# Tuning a nanobody against a BON domain-containing protein

The target was a BON domain-containing protein from Chitinophagaceae.

Target sequence: MNVLRFKFSLPALLILLFSFQIQSCKQKNNDGEIQTAIATKTQTDPSFAGVNATVKDGIVTLTGQCNDAPCKTNAEQAVKDIKGVKKVVNNITVAPVVVTADDPLKASVNQTLANYQGVQADVQDGVVTLRGEIKKDRLQQLMMDLNALKPKKIDNQLVIK

Starting nanobody, numbered sequentially rather than by an antibody scheme: QVQLQESGGGLVQAGGSLRLSCTASGRTISTYSMGWFRQAPGKDREFVAAILLNLDFTDNAGSVKGRFTISRDNAKNTVYLQMNSLKPEDTAVYYCAATSSETMYNPEAYDYWGQGTQVTVSS

Folding the sequences together gives this model.
């Protein structure tokens, strides 16, 4: 406390801070200020990745998805520190990242399609589904390239242009 | 919907040749990719050769490359497997198969199958 007084005489010349503190805490209906503060944190703090917030009457409701439990806990704590927050309802779900058997095939298909403008693919359960447009003279090479990846099946929905 | 019937199997000496035929009915083969697969006793069904829907592209299993050739005759609604320089290891039941996809190698992608024809290669 006494050391704090000497510290505050230096920042007390930043009594701009008093005006800011009064501005931030006056605090009749602070929902707009809380929402703005959350929006700023969403842009700068990885604890808010995948997190959404709504504010009503000083109550902040968190929703969305985190990859681990620390992410959920950190988001709640960061919101609790905002002035004017009365309560945090933490409805964030934790959904671990799942690596599927398709990931290597997806990477190879995406690399292959870099050579085929206008062609998009979806990969699920070893099935490669092709959409978009292709010139007739490119179709054979595309099918050769994709079959070399040994997919379970090719579902061709391309339009020949 | 399409029915496939293989023919042309039989007993042949090593080094000999056979031509398998697969005649389709119910639908034209021009709407399908066509494949030949084989299964030896006690082994899994394996890819032999295929020709893709709407393309001139064919491919063969490495074990038969340079010896076997797949072709089709749309007018006769028939797919062929020309087998040259036959080896005892080629002994198997040979199946013709069809898929409406451009999938070549995976037998599970083929929806229609013939009954098979036995090829036996004696030493």
């Amino acid at each position: 406390m006494n050391v704090l007084r000497f510290k505050f005489s230096l920042p007390a010349l930043l009594i701009l801070l008093f005006s800011f503190q009064i501005q931030s805490c006056k605090q009749k209906n602070n929902d707009g200020e809380i929402q703005t503060a959350i929006a700023t944190k969403t842009q700068t703090d990885p604890s808010f990745a995948g997190v959404n917030a709504t504010v009503k009457d000083g109550i902040v409701t968190l929703t969305g998805q985190c990859n681990d439990a620390p992410c959920k806990t950190n988001a709640e704590q960061a919101v609790k520190d905002i002035k004017g927050v009365k309560k945090v309802v933490n409805n964030i779900t934790v959904a671990p990242v799942v690596v599927t058997a398709d990931d290597p095939l997806k990477a190879s298909v995406n690399q292959t399609l870099a050579n085929y403008q206008g062609v998009q693919a979806d990969v699920q359960d070893g099935v490669v589904t092709l959409r978009g447009e292709i010139k007739k003279d490119r179709l054979q090479q595309l099918m050769m390239d994709l079959n070399a990846l040994k997919p379970k099946k090719i579902d061709n929905q391309l339009v020949i242009k | 919907q399409v029915q496939l019937q293989e023919s042309g199997g039989g007993l042949v000496q090593a080094g000999g040749s056979l031509r398998l035929s697969c005649t389709a009915s119910g639908r034209t083969i021009s709407t399908y990719s066509m494949g030949w697969f084989r299964q030896a006793p006690g082994k899994d069904r394996e890819f032999v050769a295929a020709i893709l829907l709407n393309l001139d592209f064919t491919d063969n299993a490495g074990s038969v490359k340079g010896r076997f050739t797949i072709s089709r005759d749309n007018a006769k609604n028939t797919v062929y497997l020309q087998m040259n320089s036959l080896k005892p290891e080629d002994t198997a039941v040979y199946y013709c198969a069809a898929t409406s996809s451009e999938t070549m190698y995976n037998p599970e992608a083929y929806d229609y199958w013939g009954q098979g024809t036995q090829v036996t290669v004696s030493s």

Every structure and binding outcome here was predicted by computer, not measured.

## Trial 1: L52F

Leu52, in the nanobody's CDR2 loop, only grazed Met143 and Asn147 on a target helix. Replacing it with phenylalanine was predicted to be very harmful, and the starting design remained the current lead.

The variant could not be placed on the target with confidence, so there were no new contacts to inspect. A light contact does not always mean spare room, and the larger, rigid ring may not have fitted where leucine did.

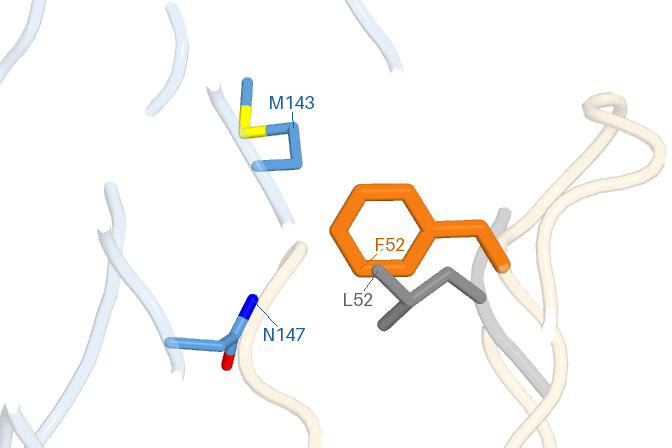
L52F beside target Met143 and Asn147, with the old side chain in gray, the new one in orange and target residues in blue. Here and below, any dashes link polar atoms that lie close in one sampled model; only those that persist from model to model count as bonds in the text.

## Trial 2: L52Y and F57Y

This trial put tyrosine at two CDR2 positions: Leu52, which brushed target Met143 and Asn147, and Phe57, which rested against target Gln140 and Met144. The pair came out far behind in the prediction and was dropped.

No reliable binding arrangement emerged. Since phenylalanine alone had done similar damage at position 52, a ring there was the likelier cause, although this trial did not separate the mutations.

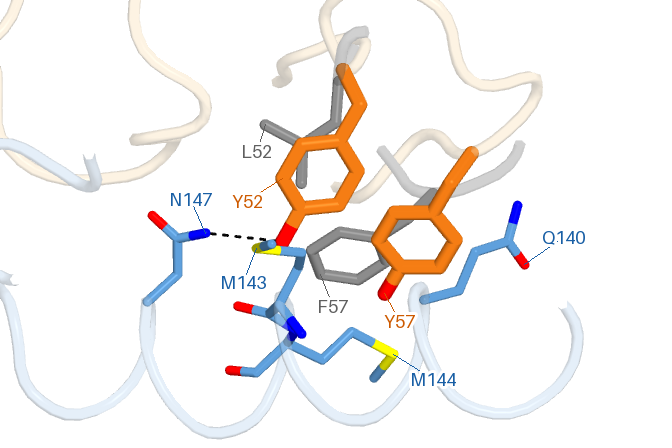
L52Y and F57Y with target Gln140, Met143, Met144 and Asn147.

## Trial 3: D56N and F57Y

In CDR2, Asp56 had only marginal contact with target Gln140, while Phe57 lay against Gln140 and Met144. Changing them to asparagine and tyrosine increased predicted affinity, and this variant became the current lead.

Both new residues kept their predecessors' contacts, and the nanobody's Leu55 lost its contact with target Leu139, so the contacts did not explain the gain. Removing a negative charge or adding a hydroxyl may have suited the partly polar helix surface, but neither mutation could be credited alone. Tyrosine was evidently acceptable at 57 here, which added to the suspicion on L52Y in trial 2.

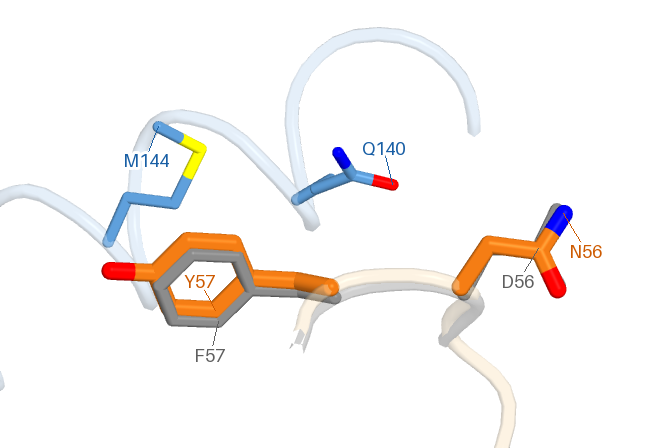
D56N and F57Y near target Gln140 and Met144.

## Trial 4: S101Y and E102L

In CDR3, Ser101 became tyrosine and Glu102 became leucine. The serine had sat against Lys153 on a target strand. The glutamate had touched target Met143 and Asn156, with a hydrogen bond to Asn156 and another from its backbone to Asn147. Predicted affinity decreased sharply, and neither mutation was kept.

The modelled complex was too uncertain to read. Tyrosine may have crowded a site suited to a small residue, and leucine's side chain could not hydrogen-bond as glutamate's could. Either might have mattered.

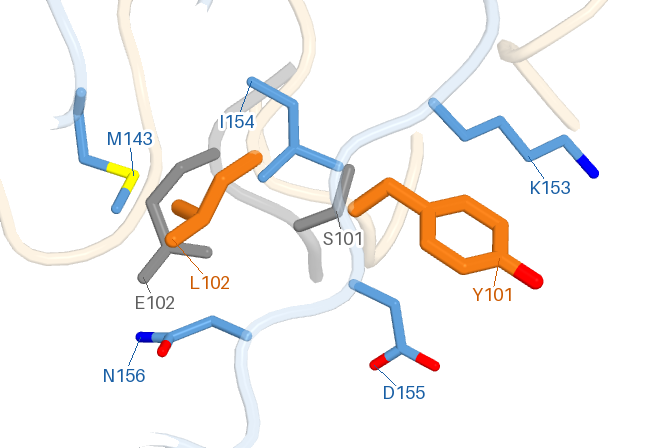
S101Y and E102L with target Met143, Lys153, Ile154, Asp155 and Asn156.

## Trial 5: S101V and T103Q

The CDR3 residues Ser101 and Thr103 both leaned on target Lys153, and Thr103 also hydrogen-bonded to the backbone of target Ile154. With valine at 101 and glutamine at 103, the nanobody fell far behind the current lead in the prediction.

No dependable placement was found. Threonine holds its hydroxyl close to the main chain, so the longer glutamine may have been unable to reproduce its bond to the strand. The branched, nonpolar valine could also have been responsible.

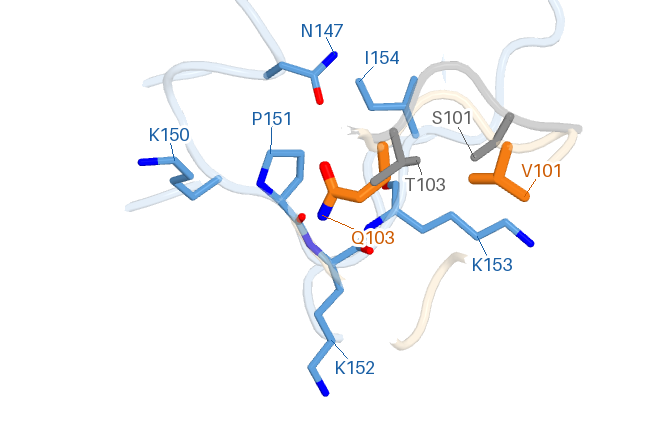
S101V and T103Q laid onto the earlier design's pose, near target Asn147 and Lys150 through Ile154.

## Trial 6: N56S and Y105D

Serine replaced CDR2's Asn56, which skimmed target Gln140, and aspartate replaced CDR3's Tyr105, which lay against target Asn147 and Lys150. The combination was predicted to be strongly harmful and was discarded.

The prediction gave no trustworthy view of the interface. Aspartate could in principle pair with a lysine, but it offers much less packing surface than tyrosine. Losing the ring was a plausible cause, though a cost from N56S could not be excluded.

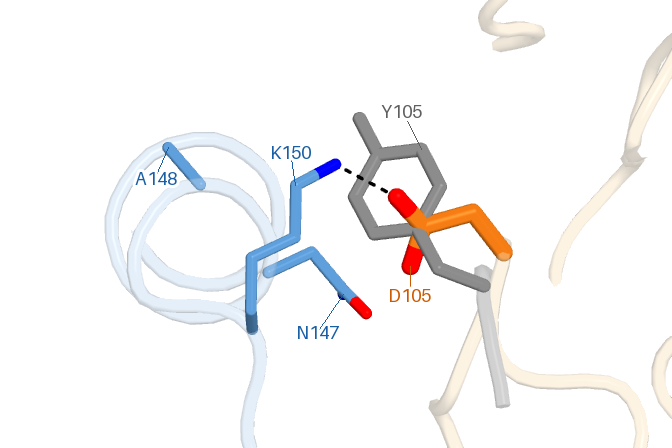
Y105D with target Asn147, Ala148 and Lys150.

## Trial 7: N56G

Here the nanobody's Asn56, with its faint contact to target Gln140, was changed on its own to glycine. Predicted affinity decreased steeply, so asparagine stayed.

Gly56 made no consistent contact with the target, while the nanobody's Leu55 regained its contact with target Leu139. These small shifts did not account for so large a loss. Glycine allows many more backbone conformations than aspartate or asparagine, so it may have loosened CDR2 between two residues that press on the helix.

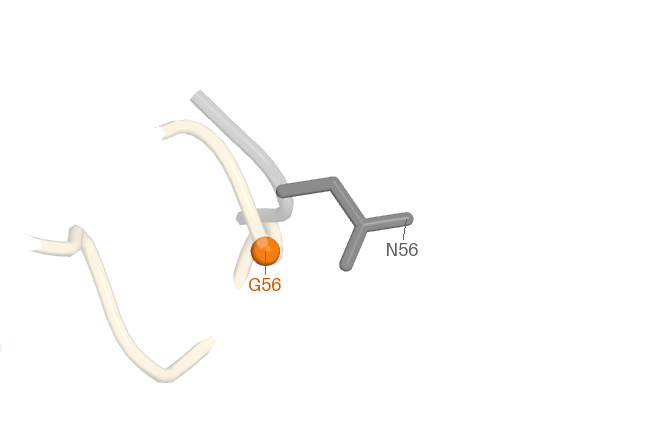
N56G, with no target residue close enough to be drawn.

## Trial 8: E102V and Y105Q

Both mutations lay in CDR3. Valine replaced Glu102, which touched target Met143 and hydrogen-bonded to Asn147 and Asn156, and glutamine replaced Tyr105, which rested on target Asn147 and Lys150. In the prediction, the variant came out far behind the current lead.

Its position on the target was unresolved. Valine may have been too short to span the gap between helix and strand, and glutamine lacked tyrosine's broad aromatic face. Their separate effects were unknown.

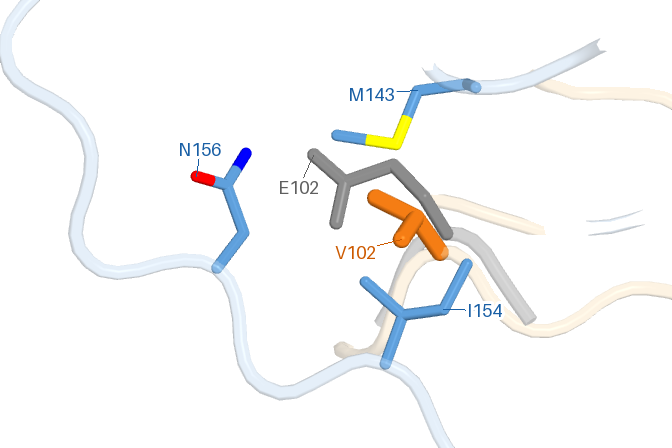
E102V laid onto the earlier design's pose, with target Met143, Ile154 and Asn156.

## Trial 9: Y57V and M104S

Tyr57 in CDR2 covered target Gln140 and Met144, while Met104 in CDR3 lay against target Asn147 and hydrogen-bonded to it through its own backbone. Swapping them for valine and serine, respectively, was predicted to be very harmful, and the current lead stood.

No convincing complex was obtained. Both mutations shortened side chains facing the target helix, so lost packing at one or both positions was a reasonable explanation.

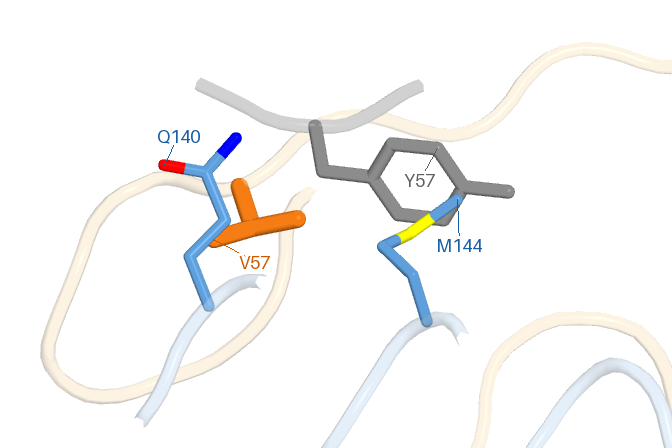
Y57V beside target Gln140 and Met144.

## Trial 10: S101E

The nanobody's Ser101, which touched the positively charged target Lys153, became a negatively charged glutamate. The result was a large decrease in predicted affinity, and serine was retained.

The variant had no well-defined binding mode, and thus gave no evidence of a salt bridge. Tyrosine, valine and glutamate at 101 had now all appeared in variants that fared badly, with only glutamate tested alone. All are larger than serine, which suggested that space mattered more here than an opposite charge.

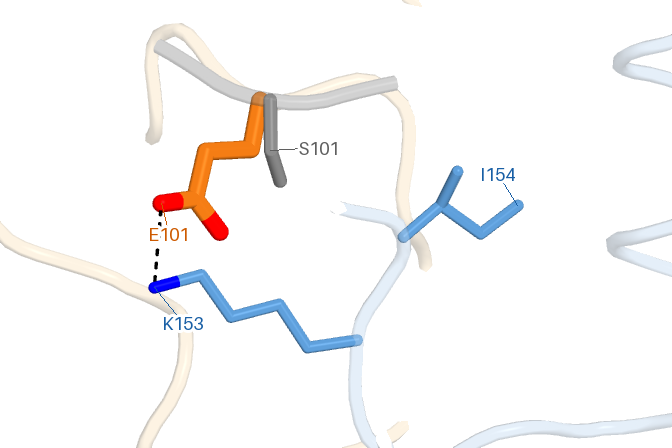
S101E next to target Lys153 and Ile154.

## Trial 11: E102W

Tryptophan replaced CDR3's Glu102, which touched target Met143 and Asn156 and formed hydrogen bonds with Asn147 and Asn156. The mutation was predicted to be helpful, and it joined D56N and F57Y in the current lead.

Trp102 still contacted target Met143 and Asn156 and now reached Leu139 and Ile154 too. The hydrogen bond to Asn156 disappeared, but the one from its backbone to Asn147 remained, and a backbone-to-backbone bond formed with Ile154. The nanobody's Leu55 also met target Leu139 again. The large indole ring probably covered a hydrophobic patch between helix and strand, more than repaying the lost polar bond.

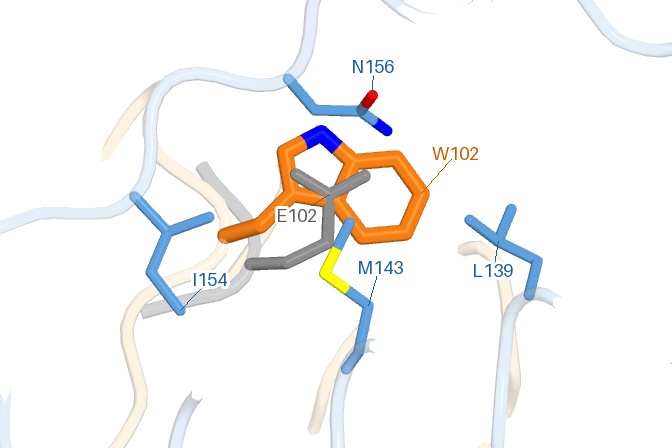
E102W among target Leu139, Met143, Ile154 and Asn156.

## Trial 12: Y57D and S101G

Aspartate took the place of the nanobody's Tyr57, which sat on target Gln140 and Met144, and glycine that of Ser101, which touched target Lys153. This pair came out far behind in the prediction and was not carried forward.

Asp57 kept both neighbors and added a hydrogen bond to Gln140, whereas Gly101 had no lasting target contact. Elsewhere in the nanobody, Met104 gained contact with target Met144, but Leu52 lost target Met143, and Leu55 lost both Leu139 and Met143. The new hydrogen bond apparently could not make up for poorer hydrophobic packing by CDR2, though either mutation might have caused the shift.

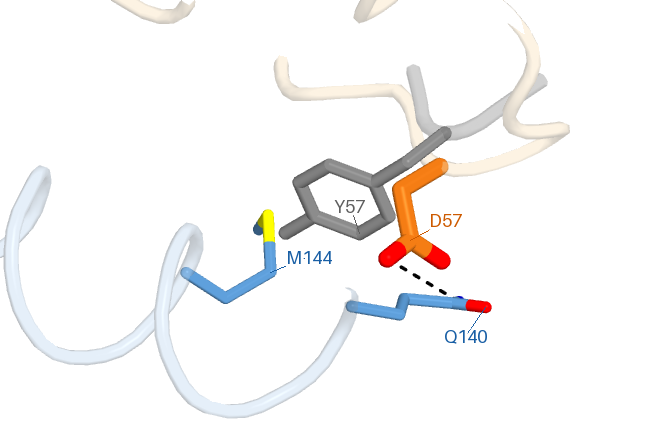
Y57D with target Gln140 and Met144.

## Trial 13: W102L

The nanobody's Trp102, spanning target Leu139, Met143, Ile154 and Asn156, was changed to leucine. Predicted affinity decreased greatly, and the current lead kept its tryptophan.

Leu102 preserved the backbone hydrogen bonds to target Asn147 and Ile154 and still touched Met143, Ile154 and Asn156. However, neither it nor the nanobody's Leu55 reached target Leu139. Hydrophobic character alone seemed insufficient to match tryptophan, whose size and reach probably mattered too.

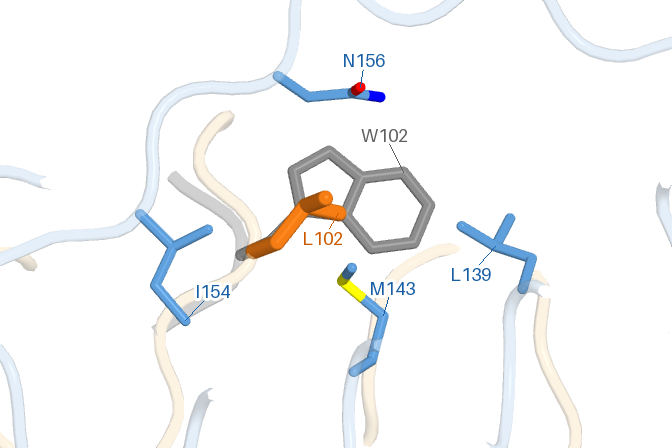
W102L with target Leu139, Met143, Ile154 and Asn156.

## Trial 14: L55Y and N106Q

Leu55 in CDR2 nestled against target Leu139, Gln140 and Met143. Asn106 in CDR3 touched Lys152 in a target loop and hydrogen-bonded to its backbone. Mutating them to tyrosine and glutamine, respectively, was predicted to be severely harmful, and both changes were dropped.

The complex could not be modelled reliably. Tyrosine may have been too bulky against the helix, or glutamine's extra carbon may have moved its amide out of bonding position.

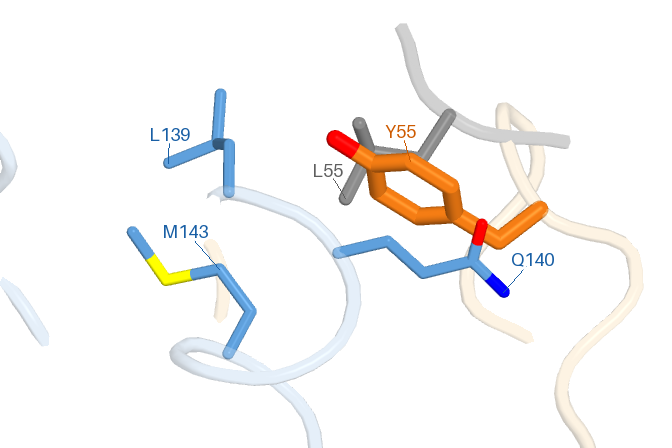
L55Y beside target Leu139, Gln140 and Met143.

## Trial 15: Y105H

CDR3's Tyr105, lying against target Asn147 and Lys150, was exchanged for another aromatic residue, histidine. The prediction put this variant far behind the current lead.

His105 touched the same residues and added a hydrogen bond to the backbone of Asn147, so the contacts alone did not explain the loss. Its smaller, more polar ring may have packed less well and cost more to remove from water. That reading also fitted the paired trials with aspartate and glutamine at this position.

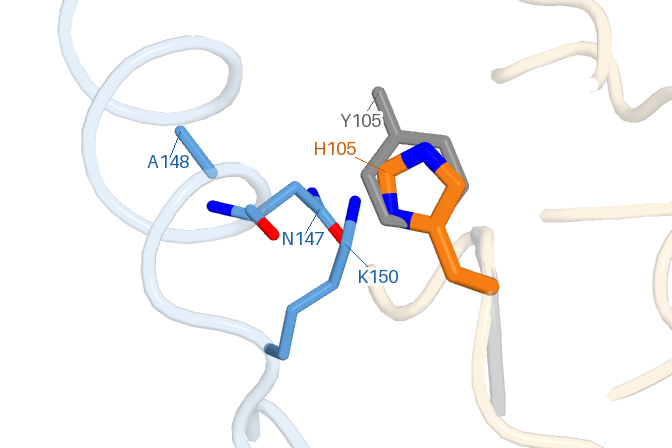
Y105H near target Asn147, Ala148 and Lys150.

## The final design

The best design was the one from trial 11. It carried D56N, F57Y and E102W and came out ahead of the starting nanobody in the prediction, with a confidently modelled interface.

Final sequence: QVQLQESGGGLVQAGGSLRLSCTASGRTISTYSMGWFRQAPGKDREFVAAILLNLNYTDNAGSVKGRFTISRDNAKNTVYLQMNSLKPEDTAVYYCAATSSWTMYNPEAYDYWGQGTQVTVSS

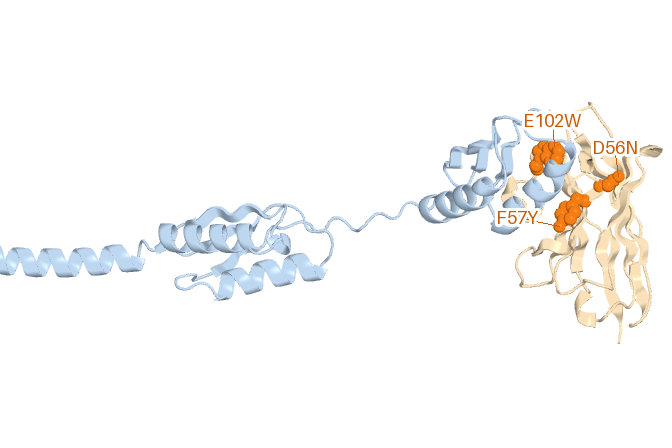
The whole final complex, with the target in pale blue, the nanobody in pale orange and side chains that differ from the start as orange spheres.

## What this target wants from a binder

The predictions favored a binder that covered the target helix from Leu139 to Asn147 while hydrogen-bonding to the backbone of the adjoining loop and strand. The clearest preference was for tryptophan at nanobody position 102, where it bridged target Leu139, Met143 and Ile154 and outperformed both glutamate and leucine.

In CDR2, the favored arrangement had leucines at 52 and 55 against target Met143, asparagine at 56, and tyrosine at 57 over target Gln140 and Met144. In CDR3, it had the small Ser101 and Ala109 against target Lys153, Met104 on target Asn147, and the broad ring of Tyr105 against target Asn147 and Lys150. The nanobody's short, polar Thr103 and Asn106 bonded to the target backbone at Ile154 and Lys152. Positions 55, 57, 103, 104 and 106 were only changed in pairs, and 109 was never changed, so their requirements were less certain.

Single mutations argued against phenylalanine at 52, glycine at 56, glutamate at 101 and histidine at 105. More broadly, the predictions favored preserving hydrophobic and aromatic packing over trading it for an extra hydrogen bond or a possible charge pair.